# Mutations in a minibinder against a Prevotella thiamine phosphate synthase/TenI domain protein

The surface covered by the binder combines β-strands from both ends of the target chain with neighbouring helices and a long C-terminal loop. The target is the thiamine phosphate synthase/TenI domain-containing protein of Prevotella sp. P2-180, and the binder is a 67-residue miniprotein with one strand and two helices. All structures here are computed, and each effect on binding is a judgement drawn from the predicted interface rather than a measurement.

Target sequence: MLVNRLFESGVDRVHIRKPGASSDEHRRLIEEIDSKWHERLSLHDCHELALEYGCGIHLNGRNPNPPSSTGEAPVVLSASCHSLTEVELRKQTCDYVFLSPVFDSISKQGYRSAFSAYDIRKAAQSGIIDSRVIALGGISLDNLELVNNMGFAGAAMLGEVWKNVTLFCRSLRQTHLGRTTATPWR

Starting binder, which serves as the first lead: DLELIVVREFPDDEESRETNAEASELFWEMAAIAYELENGDGEDAAELRRRLEDLAERYQAVLRRRQ

Modelled complex:
Amino acid sequence: MLVNRLFESGVDRVHIRKPGASSDEHRRLIEEIDSKWHERLSLHDCHELALEYGCGIHLNGRNPNPPSSTGEAPVVLSASCHSLTEVELRKQTCDYVFLSPVFDSISKQGYRSAFSAYDIRKAAQSGIIDSRVIALGGISLDNLELVNNMGFAGAAMLGEVWKNVTLFCRSLRQTHLGRTTATPWR
Amino acid sequence: DLELIVVREFPDDEESRETNAEASELFWEMAAIAYELENGDGEDAAELRRRLEDLAERYQAVLRRRQ
């Protein structure tokens, strides 16, 4: 099971996003994942199912509000933010948020951010970007140190980078935050 | 169809927070000098390059301690 391998390789959390899939499809996927990892899962859809399995909930445009009918709180609540103003607001009710896109694309010709370097620096200095803010968008194992230096609490990477899962897991196990030799200009 | 977003958290213990803050300060200072070298009028380029080299050396020293 791919998700079990990701956790065994040092991934801290996995978000599951499959719009349009049934509750039964989501259930089958969760049950293939070792139950010890369920609290480190976050569901983007089928939020009541997340409550049933003790998973986190991620708010998005399709599901913008936490389930209110049960009164139960998820083990972790998170949301996507596309501006620093949104980060300030969403942090008040979420355990963490994604700020995206930090990089518009991964390219050897250069990075383009939806946010200026000045704005990110000021946000980190003022505490808008803090322990609850995870960077998303254009991030890979190659630029994790850059993301750390920008002041984010962590980095999120999209699933298409896992098309070669064995290589990704090997690379992840070899990535020691604080042992990287990457230069600041790469 | 199925998307997996993986999250990697950076170390957050007291020692890591101190070295991360030091690295971040050096990183942003180097970025500012690099921007000035590329977009400035070139008047202080030699001095800016010397400062950048000094900062880069200090930055690598922090990275080595960060383990």

## Step 1: V7I

Val7, in the binder's strand, forms backbone hydrogen bonds with target Asp12 and Arg13 and rests against Arg13 and Phe98. Carrying V7I, the design is predicted to bind much like the current lead, which is retained. Isoleucine preserves these contacts and also reaches target Tyr96 and Ala156. The site seems to accommodate either β-branched residue without rewarding the extra carbon.

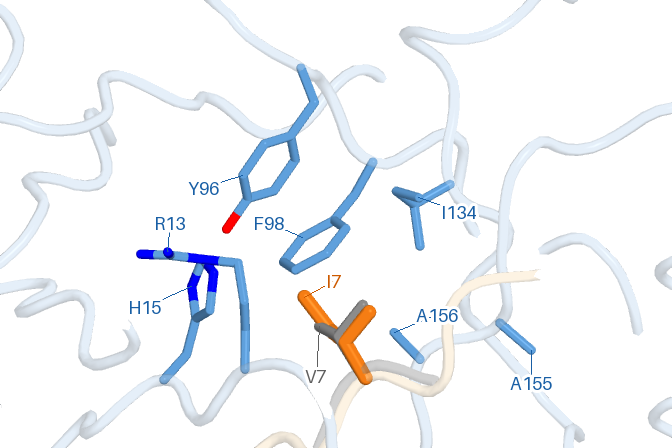
V7I, with the old side chain in gray, the new one in orange and target residues, including Arg13, Tyr96, Phe98 and Ala156, in blue. Throughout, dashed lines are the polar contacts of just the one model drawn; the discussion ignores those that don't recur across predictions.

## Step 2: A23N

Ala23, in the binder's first helix, only grazes target Asn149. The A23N variant is predicted to bind far more tightly and becomes the current lead.

Asn23 itself merely brushes target Glu145 and Asn149. One helical turn away, however, binder Asn20 now lies against target Asn148 and hydrogen-bonds to its backbone, while binder Phe10 gains contact with target Ala155. Binder Arg66 loses its bonds to target Glu145 and Asn149. The benefit may therefore be indirect, arising from how the helix settles.

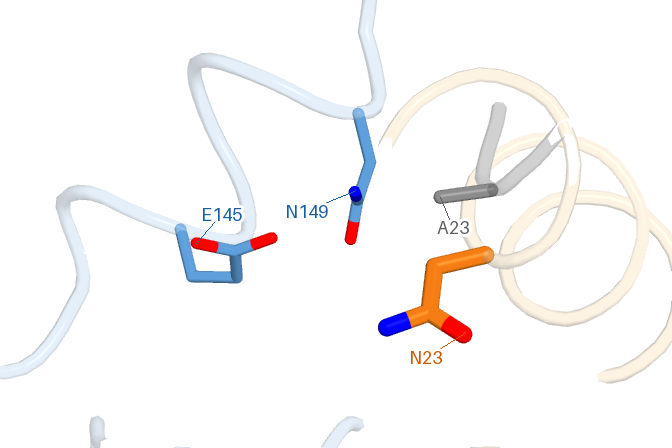
A23N beside target Glu145 and Asn149.

## Step 3: E38R

Glu38, further along the first helix, makes marginal contact with target Gln109. Taken on its own, E38R appears to disfavor binding in the prediction, and it is discarded. Arginine finds no steady partner, and binder Ala34 loses contact with target Trp185. The charge reversal may shift the helix, although the contacts offer little explanation.

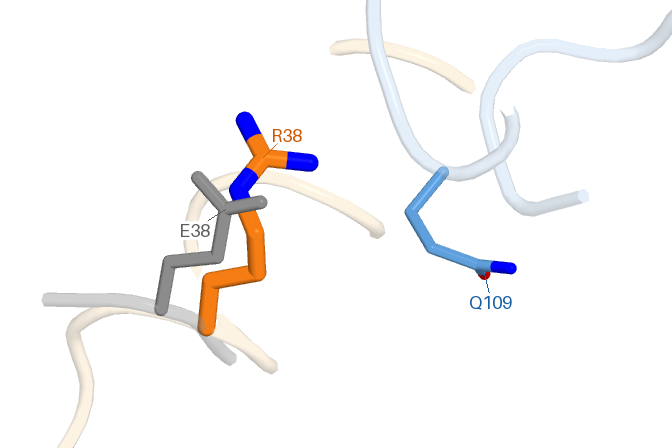
E38R near target Gln109.

## Step 4: M30Y

Met30, in the first helix, lies against Pro184 and Trp185 of the target's C-terminal loop. Once M30Y is introduced, predicted binding becomes much weaker, so methionine stays. Tyrosine keeps only Trp185, and binder Asn20 loses its bonds to target Asn148 and Asn149, even as the second helix gains loop contacts. A rigid ring probably fits here less well than a flexible chain.

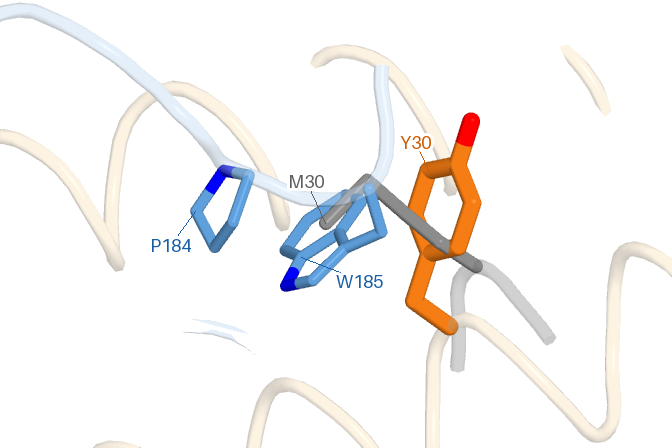
M30Y with target Pro184 and Trp185.

## Step 5: A34I

Ala34, a turn further on, also touches target Trp185. There is reason to expect that A34I makes binding weaker, and the lead is unchanged. Isoleucine still meets Trp185, but the contacts of binder Asn20 with target Asn148 and of binder Phe10 with target Ala155, gained in step 2, disappear. The added bulk may unseat the helix.

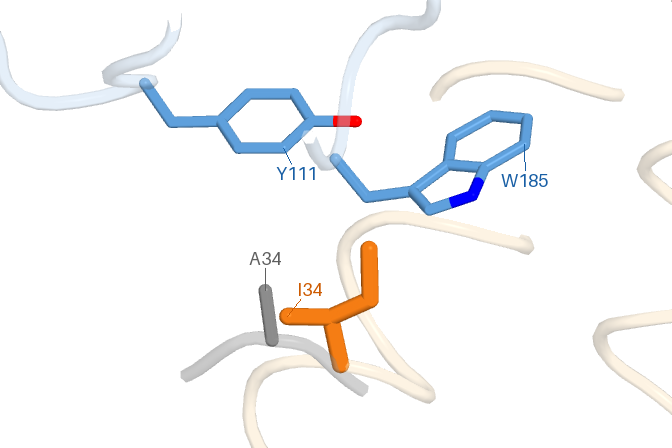
A34I with target Tyr111 and Trp185.

## Step 6: N20S

Asn20, in the first helix, rests on target Asn148 and hydrogen-bonds to the backbones of Asn148 and Asn149 and the side chain of Asn149. If N20S were made, binding would be expected to suffer severely, so asparagine is kept. Serine offers only a hydrogen bond to target Asn148. It is probably too short to replace an amide that both donates and accepts bonds across this polar patch.

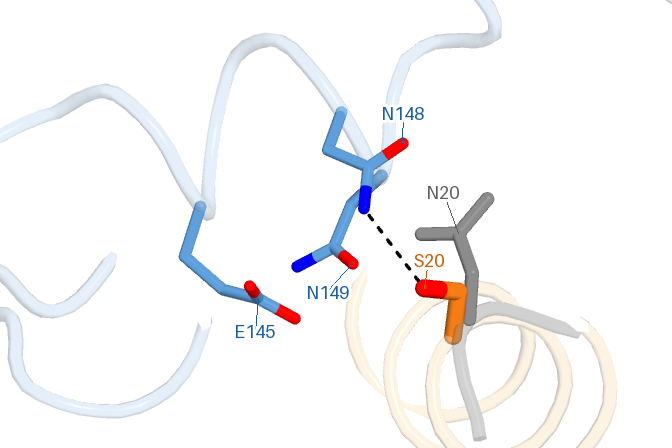
N20S with target Glu145, Asn148 and Asn149.

## Step 7: E38Q

This mutation replaces binder Glu38, in glancing contact with target Gln109, with its neutral amide. Carrying E38Q, the design is predicted to be a far weaker binder and is set aside. Glutamine has no stable target contact, and binder Arg8 and Asn20 lose their bonds to the backbone of target Thr175 and Asn148, respectively. Both replacements at this position remove a negative charge, which may matter, but no direct contact shows why.

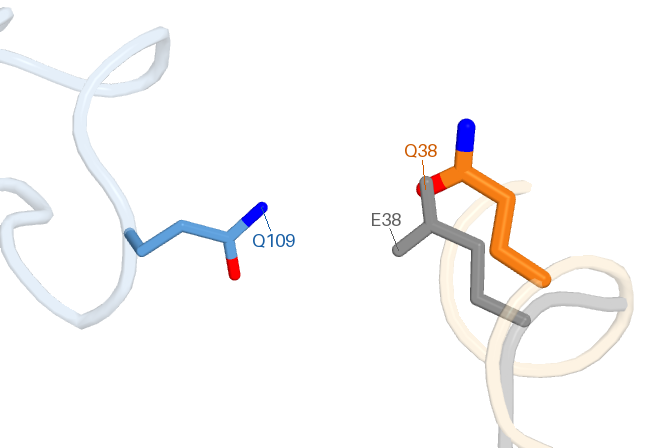
E38Q near target Gln109.

## Step 8: Y59W

Tyr59, in the binder's second helix, hydrogen-bonds to target Asn149 and lies against it and Pro184. The Y59W variant binds more tightly in the prediction and becomes the current lead, carrying A23N with it.

Tryptophan retains the hydrogen bond and the Pro184 contact while extending to target Glu145, Leu146 and Thr181. Salt bridges also form from binder Glu53 to target Arg186 and from binder Arg66 to target Glu145. The larger ring plausibly spans the gap between the target's helix and loop while still supplying a hydrogen-bond donor.

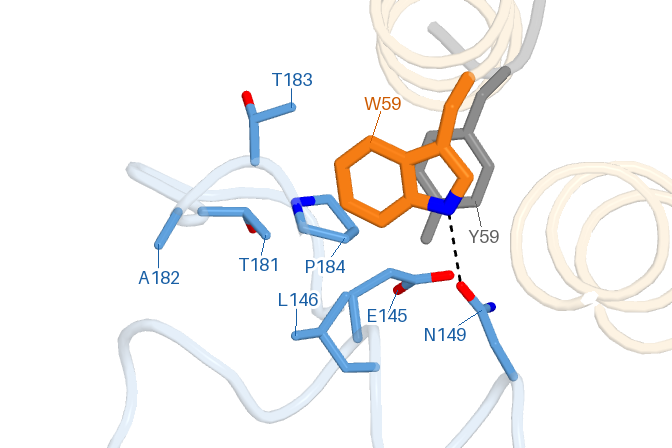
Y59W among target Glu145, Leu146, Asn149, Thr181 and Pro184.

## Step 9: A31V

Ala31, in the first helix, sits against target Trp185. By itself, A31V appears to disfavor computed binding strongly and is not adopted. Valine loses Trp185 and only skims target Ala117 and Pro184, while binder Asn20 gives up bonds to target Asn148 and Asn149. As at position 34, there seems to be little room for branching.

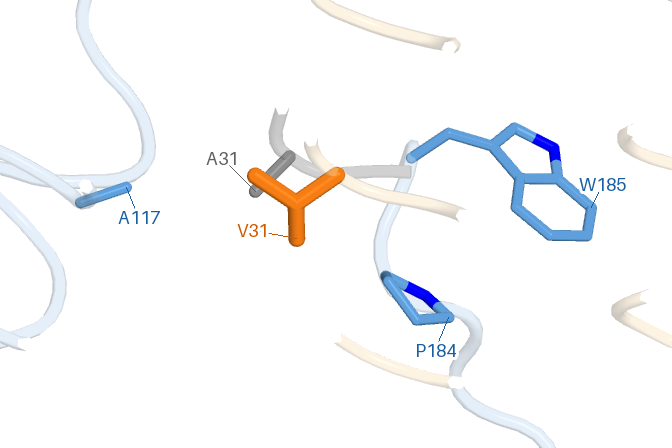
A31V with target Ala117, Pro184 and Trp185.

## Step 10: V6L

Val6, in the binder's strand, pairs with the backbone of target Met157 and contacts target Leu6, Val11, Met157 and Phe168. Once V6L is introduced, modelled binding is neither tighter nor weaker, and valine remains. Leucine keeps the backbone bond but trades packing against Met157 for target Val14 and Val161, apparently an even hydrophobic exchange.

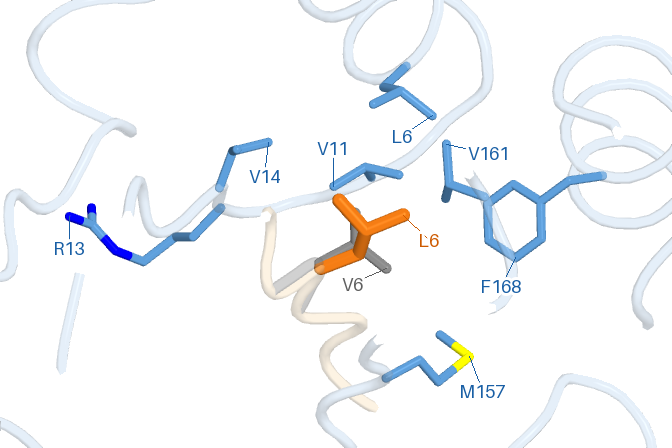
V6L among target Leu6, Val11, Val14, Met157, Val161 and Phe168.

## Step 11: F27R

Phe27, in the first helix, nestles among target Leu146, Asn149, Met150 and Trp185. F27R is expected to make binding much weaker and is dropped. Arginine forms a salt bridge with target Glu145 and a hydrogen bond with Asn149 but leaves the hydrophobic residues, and binder Asn20 detaches from target Asn148. The new polar bonds probably cannot repay the lost burial of the ring.

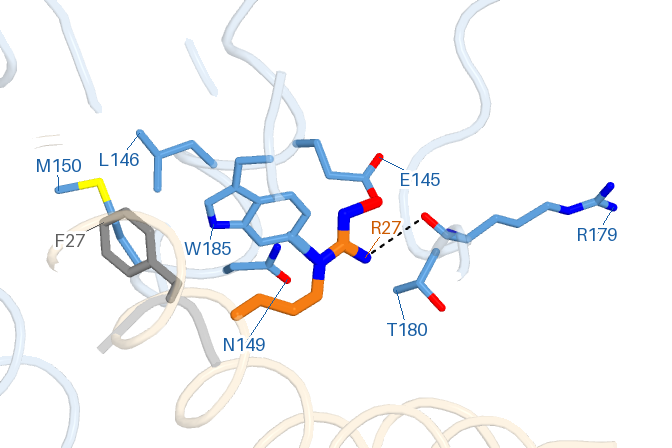
F27R with target Glu145, Leu146, Asn149, Met150 and Trp185.

## Step 12: L63E

Leu63, in the second helix, leans on target Glu145 and Gly178. If L63E were made, predicted binding would be heavily compromised, so the lead stands. Glutamate leaves both partners and only brushes target Asn149, Arg179 and Thr180, and binder Asn20 again loses target Asn148. Repulsion from Glu145 and the loss of nonpolar packing are plausible causes.

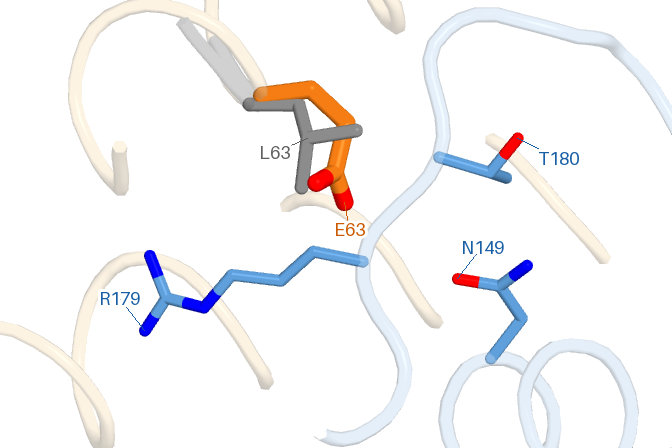
L63E, with the old binder laid onto the new pose, near target Asn149, Arg179 and Thr180.

## Step 13: P11Q

Pro11, in the loop after the binder's strand, lightly touches target Leu177. With P11Q, the design is predicted to bind far more weakly, and proline is retained. Gln11 makes backbone hydrogen bonds with target Leu177 and Arg179, and binder Glu9 pairs with target Arg186. However, binder Leu4 loses contact with target Leu2, as does binder Asn20 with target Asn148. Removing proline's constraint may let the loop rearrange at the expense of other contacts.

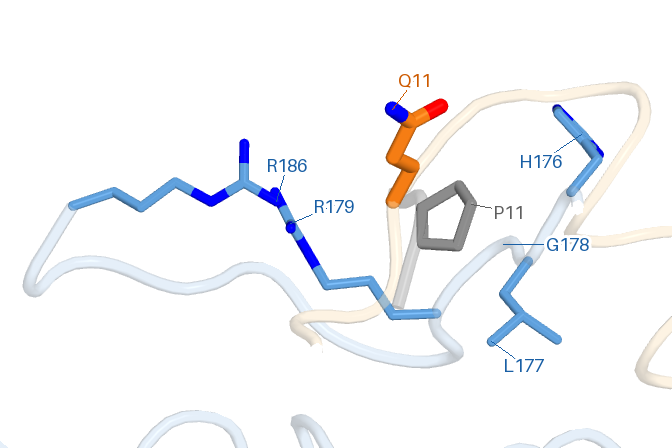
P11Q with target Leu177, Arg179 and Arg186.

## Step 14: E53F

Glu53, in the second helix, forms a salt bridge with target Arg186. The E53F variant is computed to bind much less tightly and is not carried forward. Phenylalanine makes no lasting target contact, and binder Trp59 and Gln60 lose their links to target Thr181 and Thr183, respectively. The salt bridge may help hold the target's tail in place.

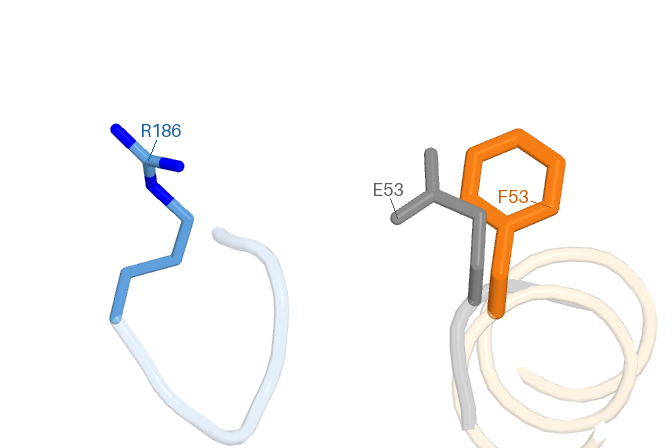
E53F near target Arg186.

## Step 15: D1G

Asp1, at the binder's N-terminus, scarcely reaches target Arg17 and Lys18. Taken alone, D1G appears neutral for predicted binding, leaving the lead unchanged. Glycine makes the same faint contacts, suggesting that this side chain contributes little.

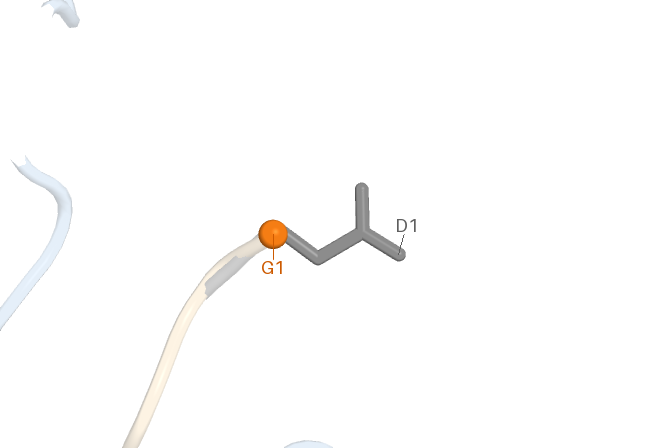
D1G, with no target residue close enough to be drawn.

## The final design: A23N and Y59W

The best design is the one from step 8. It is predicted to bind far better than the starting binder, and its interface is modelled with confidence.

Final sequence: DLELIVVREFPDDEESRETNAENSELFWEMAAIAYELENGDGEDAAELRRRLEDLAERWQAVLRRRQ

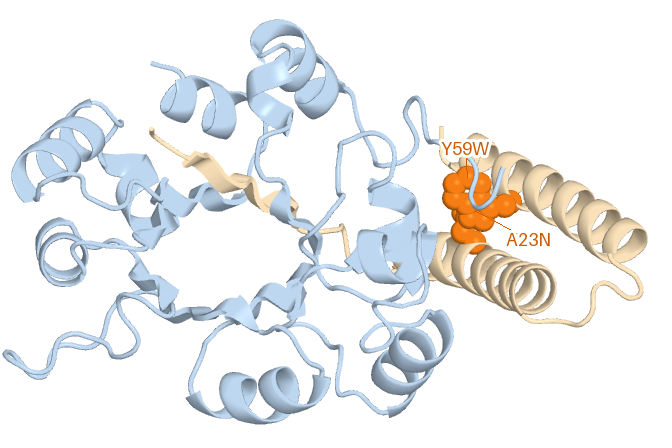
The final complex, with the target in pale blue, the binder in pale orange and the side chains introduced by A23N and Y59W as orange spheres.

## What the target wants from a binder

The predicted interface rests on a binder strand, Glu3 to Glu9, that hydrogen-bonds to the target's backbone and presents hydrophobic side chains at positions 4 to 7. Slightly larger residues at 6 or 7 bring no gain. Binder Phe10 and Trp28 occupy largely hydrophobic patches, although no step tests them.

Against the target helix bearing Glu145, Asn148 and Asn149, the predictions favor asparagine at binder positions 20 and 23, phenylalanine at 27, tryptophan at 59 and leucine at 63. Against the target's C-terminal loop, they favor flexible Met30, small Ala31 and Ala34, and acidic Glu53. They also favor keeping binder Pro11 and Glu38, despite their sparse contacts.

The predictions disfavor bulkier residues at 30, 31 and 34, and the charged replacements tried at 27 and 63. Many of the variants predicted to be weaker lose the contact between binder Asn20 and target Asn148, even when the mutation is distant, so a new local contact seems worth little if it disturbs that network.